# Antibody edits against a bacterial FeoA domain-containing protein

The target is a bacterial FeoA domain-containing protein: MPLTKLETGGKARIAELSGERRYLSRITSIGLNVGCEIEMMQNVKSCPLLVYGRDTMIALNRAESDHILVEVL

Starting antibody Fv, with each chain numbered sequentially: VH: EVQLVQSGAEVKKPGASVKVSCKASGYTSTNLVIHWVRQAPGQGLEWIGYIFPKYNSGTYRRKFQGRVTMTADTSTSTVYMELSSLRSEDTAVYYCARLPEFEFGLAYWGQGTLVTVSS VL: DVQVTQSPSSLSASVGDRVTITCRSSQSLQDEFGGDLLSWYLHKPGKAPQLLIYEASSRASGVPDRFSGSGSGTDFTLTISSLQPEDFATYYCQQGWVFPFTFGQGTKVEIK

This is the structural model for those sequences.
Amino acid sequence: MPLTKLETGGKARIAELSGERRYLSRITSIGLNVGCEIEMMQNVKSCPLLVYGRDTMIALNRAESDHILVEVL
Amino acid sequence: EVQLVQSGAEVKKPGASVKVSCKASGYTSTNLVIHWVRQAPGQGLEWIGYIFPKYNSGTYRRKFQGRVTMTADTSTSTVYMELSSLRSEDTAVYYCARLPEFEFGLAYWGQGTLVTVSS
Amino acid sequence: DVQVTQSPSSLSASVGDRVTITCRSSQSLQDEFGGDLLSWYLHKPGKAPQLLIYEASSRASGVPDRFSGSGSGTDFTLTISSLQPEDFATYYCQQGWVFPFTFGQGTKVEIK
Repeated sequence: MPLTKLETGGKARIAELSGERRYLSRITSIGLNVGCEIEMMQNVKSCPLLVYGRDTMIALNRAESDHILVEVL
Repeated sequence: EVQLVQSGAEVKKPGASVKVSCKASGYTSTNLVIHWVRQAPGQGLEWIGYIFPKYNSGTYRRKFQGRVTMTADTSTSTVYMELSSLRSEDTAVYYCARLPEFEFGLAYWGQGTLVTVSS
Repeated sequence: DVQVTQSPSSLSASVGDRVTITCRSSQSLQDEFGGDLLSWYLHKPGKAPQLLIYEASSRASGVPDRFSGSGSGTDFTLTISSLQPEDFATYYCQQGWVFPFTFGQGTKVEIK
């Protein structure tokens, strides 16, 4: 499922990354690789996503986050 | 308007446990996170951990692992923080707090609950 | 853990003075996709902390314009442009990047 559909408090593993090469390079450079476990800290309509992954808080743009597919844990 | 209302002050003996409640105003909200922060007399603010009420799950600061348990009752919009094996250094005002919709800081705080641990 | 350290620990000032408080983080608080996750709080005895600034420079709802935040990376500043009588309090910075969340030791602002 797209990351944008993971509710606040949801735990998931990154299953697939797609989209523009530059975006993928930025995402993977901060450690959000396939297999990374994340926790949704805040998912509120119209706001950026706050996820906690790789021992850090990460703010993600919603439109770009539709390209991050996760498996709910 | 979001309000967090906490349970009243408590006096405990060393070795006992305390359970502080925090009731969120509003209809059933399962898409929030509640943080707990304390302040001992003459000390600064210390983060304890957080709970996701929907999943009844959270994360605790390492120094509290094994002594703190956070739980939620979503039917009453209430979260609880229980601290066991109390010591005198656990004497503090305990706050629950949460993020607002558009601000990445703790903007909504409960009024605080004084927990006093004395023999 | 990420440590945040405030300076000074206390200060005395008069109404109308410009007050500056600094916060230094042991690590950068800026992510690749967003701003610095540093917040400032005002705390008075017997009251809950009040959020003043989030994301280093964004003013929280209902906070007067005399409060402003600046800085990035490891060095951050809270400025009160014209101190008012209600501004005597202890001020805390807080990093929101890495659990555990940590607060600075506090800066007590006393009115002369």

All structures and binding outcomes here are computed, and none has been tested experimentally.

## Design 1: light-chain W97F

Light-chain W97 in CDR-L3 rests against target M57 and shares a backbone hydrogen bond with it. Would W97F be worth keeping?

Result: Not especially; predicted binding barely changes, and the starting design remains the incumbent. F97 lies against target T56 and keeps the backbone bond, which apparently does not require tryptophan.

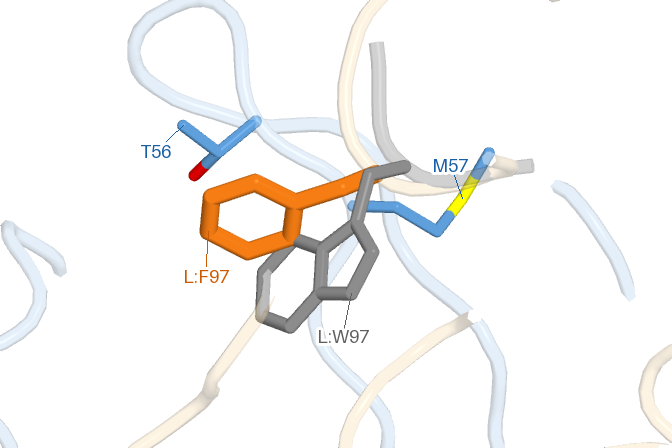
Light-chain W97F is shown with the old side chain gray, the new one orange, and target T56 and M57 blue. The close-ups each come from a single predicted structure, whose polar contacts are dashed; only those that persist from model to model count as bonds in the text.

## Design 2: heavy-chain F104D, light-chain G96I

Heavy-chain F104 in CDR-H3 contacts target Q42, P48 and L50, while light-chain G96 in CDR-L3 grazes target M57. What is the consequence of these edits?

Result: Greatly reduced predicted binding; the incumbent stays. No reliable pose emerges. Charge beside nonpolar residues, crowding at the glycine site, or both could be responsible.

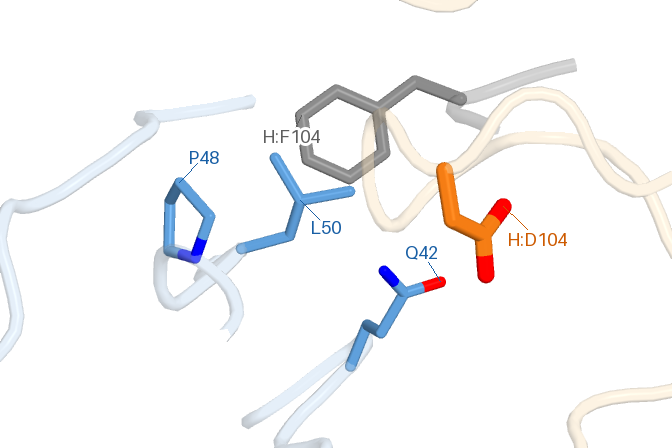
Heavy-chain F104D is overlaid on the incumbent's pose beside target Q42, P48 and L50.

## Design 3: heavy-chain E101D, light-chain F33D

Heavy-chain E101 in CDR-H3 touches target V44. Light-chain F33 in CDR-L1 nestles among target Y23, R26, I27, I30 and L60. Which way does affinity shift?

Result: Downward; affinity is predicted to drop sharply, and the incumbent stays. The pose is uncertain. Aspartate probably suits the largely hydrophobic patch around F33 poorly, though E101D may contribute.

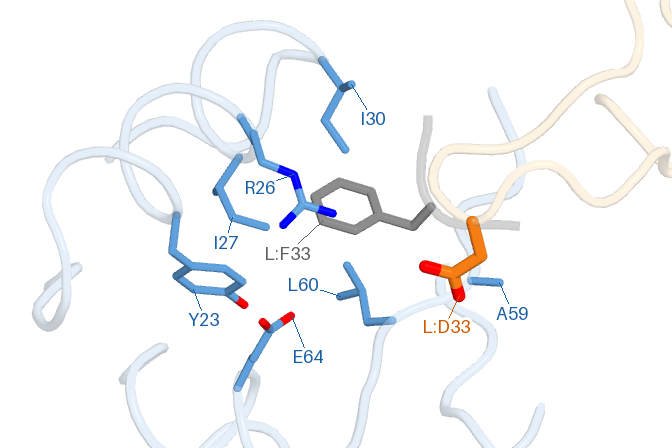
Light-chain F33D is overlaid on the incumbent's pose near target Y23, R26, I27, I30 and L60.

## Design 4: light-chain V98I and F101D

In CDR-L3, light-chain V98 brushes target Y52 and D55, and light-chain F101 presses against target M57. Should this design bind worse than the incumbent?

Result: Yes, it is predicted to bind far worse and is set aside. There is no dependable pose to inspect. A carboxylate beside methionine is a plausible cause, but the bulkier isoleucine cannot be cleared.

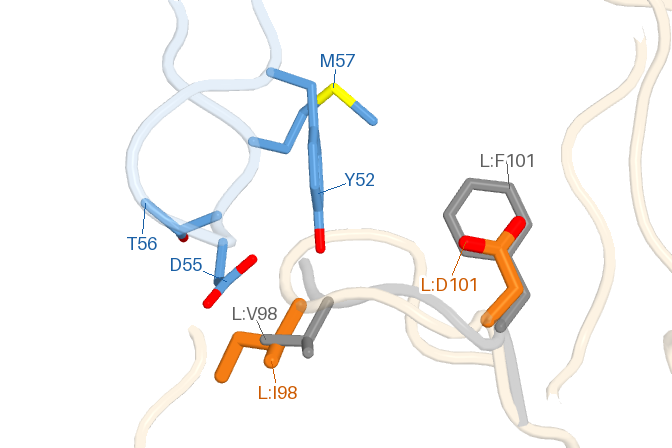
Light-chain V98I and F101D are overlaid on the incumbent's pose beside target Y52, D55, T56 and M57.

## Design 5: heavy-chain P100H, light-chain V98A

Heavy-chain P100 in CDR-H3 just reaches target Q42, and light-chain V98 skims target Y52 and D55. Do these edits cost any binding?

Result: No, the design gains predicted binding and becomes the incumbent. H100 makes a backbone hydrogen bond to target Q42, while A98 keeps the same faint contacts. Heavy-chain N31 gains a backbone bond to target T8, and heavy-chain V33 and F104 meet target M41 and A59, respectively. Light-chain D31 loses its bond to the A59 backbone.

Replacing proline frees a backbone NH, and alanine needs less room; either may help the loops settle.

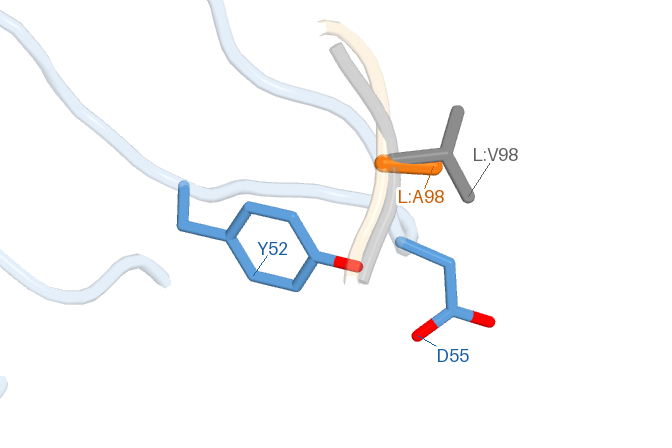
Light-chain V98A appears beside target Y52 and D55.

## Design 6: light-chain D31M and W97F

Light-chain D31 in CDR-L1 now only grazes target A59. Light-chain W97 contacts target T56 and bonds to the M57 backbone. Would binding suffer with these edits?

Result: No, predicted binding improves greatly, making this the incumbent. M31 settles against A59, and F97 preserves the tryptophan's contacts. Since W97F alone is neutral in the starting design, D31M is the likelier contributor, perhaps by replacing a poorly partnered charge with nonpolar contact.

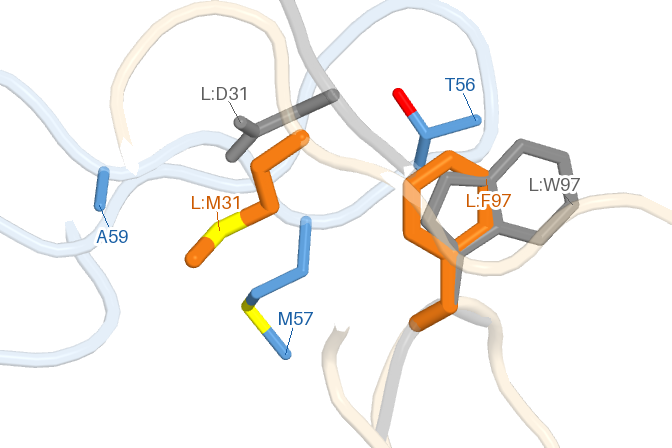
Light-chain W97F and D31M appear with target T56, M57 and A59.

## Design 7: heavy-chain L32I

Heavy-chain L32 in CDR-H1 leans on target V44. Would L32I be worth adopting?

Result: Not especially; computed binding is about the same, so the incumbent stays. I32 scarcely reaches V44, suggesting that close contact here matters little.

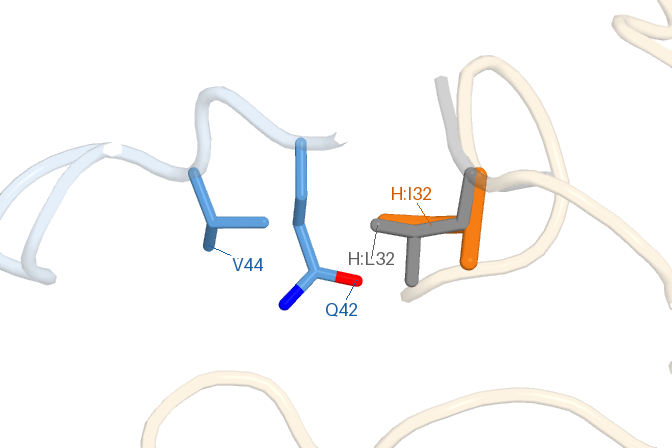
Heavy-chain L32I appears beside target Q42 and V44.

## Design 8: heavy-chain F52A

Heavy-chain F52 in CDR-H2 lies across target T8, G9, E39 and M41. What does F52A do to binding?

Result: It enhances predicted binding and is carried into a new incumbent. A52 only brushes G9, while heavy-chain Y55 gains contact with T8. The ring may hinder its neighbors' fit, although the contacts alone do not explain the gain.

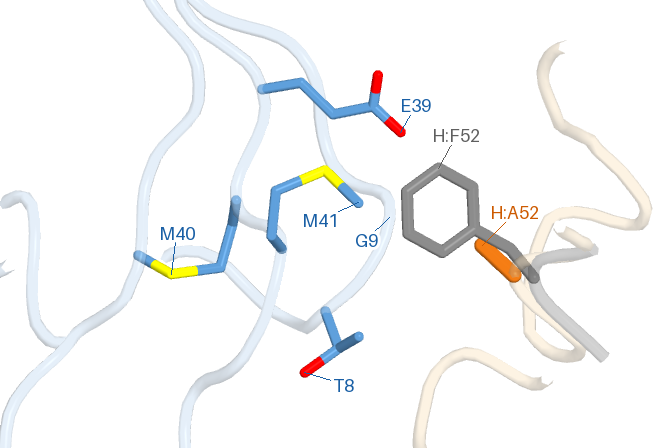
Heavy-chain F52A appears with target T8, G9, E39, M40 and M41.

## Design 9: heavy-chain Y55N, light-chain G96V

Heavy-chain Y55 in CDR-H2 covers target T8, G9 and G10, and light-chain G96 skims target M57. In which direction does affinity move?

Result: Steeply downward in the prediction; the incumbent stays. The antibody takes a different pose, with N55 lacking stable target contact and V96 grazing target P48. Losing a flat ring against the glycines, crowding CDR-L3, or both may drive the shift.

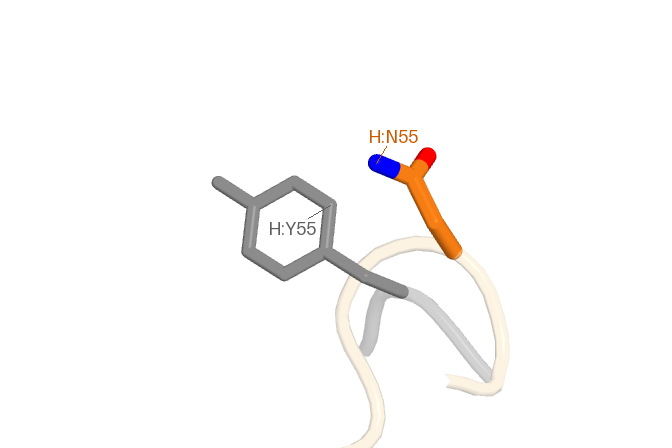
Heavy-chain Y55N is shown with the old binder superimposed on the new pose.

## Design 10: light-chain G96T and F97R

Light-chain G96 lightly contacts target M57, while light-chain F97 touches target T56 and bonds to the M57 backbone. Should this pair bind worse than the incumbent?

Result: Yes, far worse by prediction, so it is dropped. T96 still grazes M57, and R97 keeps the backbone bond while hydrogen-bonding to T56. Heavy-chain contacts rearrange, and H100 loses its bond to target Q42. Branched replacements for G96 repeatedly accompany large losses, suggesting limited room, though none is tested alone.

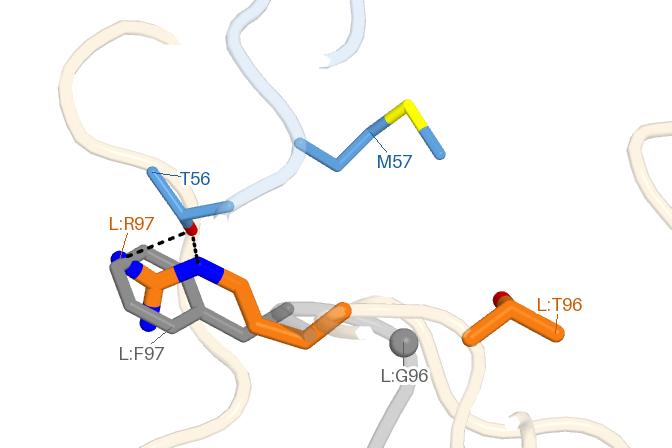
Light-chain F97R and G96T appear beside target T56 and M57.

## Design 11: light-chain L37D and F101W

Light-chain L37 in CDR-L1 and F101 in CDR-L3 both rest against target M57. Do these edits cost anything?

Result: Yes, predicted binding declines, and the incumbent stays. W101 maintains contact with M57, but D37 largely loses it; heavy-chain L99 newly meets target Q42. The added charge or the larger ring may disturb the methionine's hydrophobic surroundings.

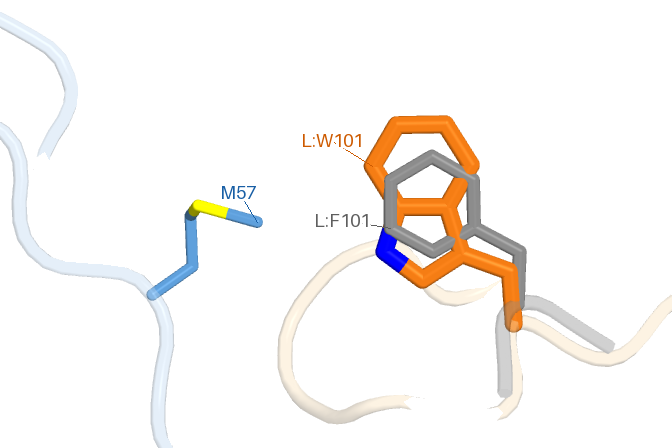
Light-chain F101W appears beside target M57.

## Design 12: heavy-chain E101Q, light-chain F97R

Heavy-chain E101 touches target V44 and makes a backbone bond to Q42. Light-chain F97 meets target T56 and the M57 backbone. Would binding suffer?

Result: Yes, modeled binding suffers, and the incumbent stays. Q101 adds contact with target C47 and R97 hydrogen-bonds to T56. Both retain their backbone bonds, but light-chain E32 loses its own to target R26. Both designs containing F97R decline, hinting that charge suits this site less than an aromatic ring, without isolating the effect.

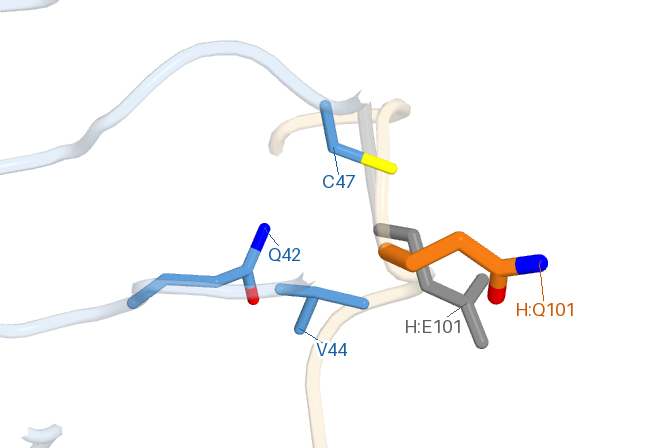
Heavy-chain E101Q appears with target Q42, V44 and C47.

## Design 13: heavy-chain L32H and F104E

Heavy-chain L32 contacts target Q42 and V44, while heavy-chain F104 sits against target P48, L50 and A59. Would this pair be worth keeping?

Result: Not especially; predicted binding hardly moves, and the incumbent stays. H32 keeps both contacts and adds a hydrogen bond to Q42, while E104 only skims L50 and A59. The bond may offset lost packing, or F104 may be dispensable. Tolerance of an acid here points suspicion in design 2 toward light-chain G96I.

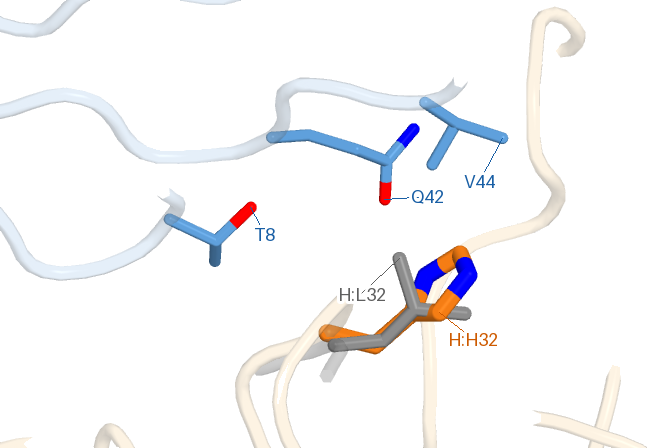
Heavy-chain L32H appears with target T8, Q42 and V44.

## Design 14: heavy-chain H100P, light-chain A98V

Heavy-chain H100 makes a backbone bond to target Q42, and light-chain A98 brushes target Y52 and D55. What follows from restoring the starting residues?

Result: Reduced predicted binding; the incumbent stays. P100 loses the Q42 bond, and V98 additionally grazes target T56. Light-chain F97 gains contact with target M57, but light-chain E32 loses its backbone bond to target R26, and F33 parts from target Y23. This supports the pair from design 5 without separating its edits.

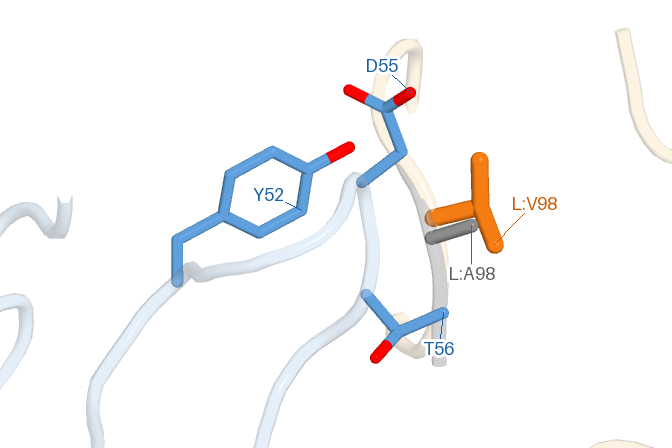
Light-chain A98V appears with target Y52, D55 and T56.

## Design 15: heavy-chain F102S

Heavy-chain F102 in CDR-H3 lies against target C47. Which way does F102S shift affinity?

Result: Neither way; predicted affinity is about unchanged, and the incumbent stays. S102 still contacts C47, so the ring seems unnecessary.

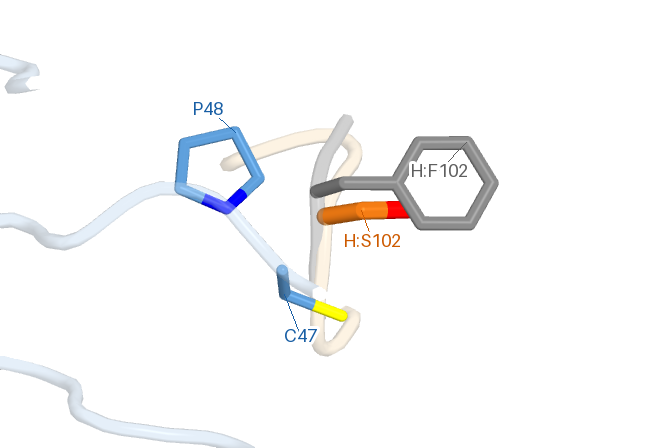
Heavy-chain F102S appears beside target C47 and P48.

## What the target wants from a binder

Design 8 is the best overall and is predicted to bind far better than the start. It carries heavy-chain F52A and P100H with light-chain D31M, W97F and V98A.

Its sequence: VH: EVQLVQSGAEVKKPGASVKVSCKASGYTSTNLVIHWVRQAPGQGLEWIGYIAPKYNSGTYRRKFQGRVTMTADTSTSTVYMELSSLRSEDTAVYYCARLHEFEFGLAYWGQGTLVTVSS VL: DVQVTQSPSSLSASVGDRVTITCRSSQSLQMEFGGDLLSWYLHKPGKAPQLLIYEASSRASGVPDRFSGSGSGTDFTLTISSLQPEDFATYYCQQGFAFPFTFGQGTKVEIK

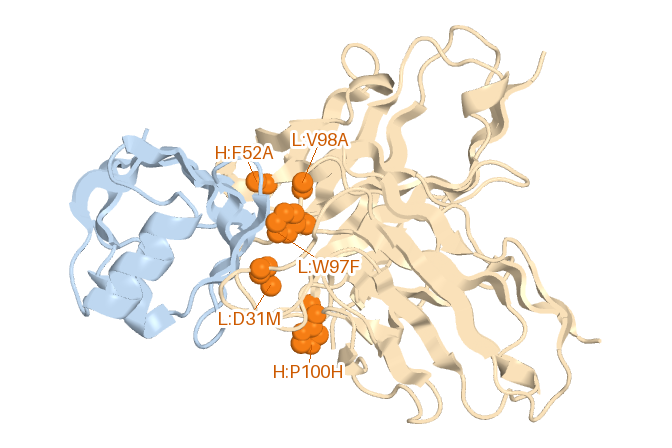
The final complex shows the target in pale blue and the binder in pale orange, with side chains that differ from the start as orange spheres.

The predictions favor a largely hydrophobic light-chain surface: F33 against the target helix, M31 against target A59, and L37, F99 and F101 around target M57. An aromatic residue at light-chain 97 pairs with the M57 backbone, preferably flanked by small residues at 96 and 98.

On the heavy chain, they favor alanine at 52, Y55 over target T8 to G10, and H100 bonding through its backbone to target Q42, the last tested only together with light-chain A98. Heavy-chain Y50 hydrogen-bonds to target E39 and K54 forms a salt bridge with target E7, though neither is varied. Heavy-chain 32, 102 and possibly 104 allow more freedom.

On evidence from paired edits, the predictions argue against acids at light-chain 33, 37 and 101, arginine at light-chain 97, and branched residues at light-chain 96.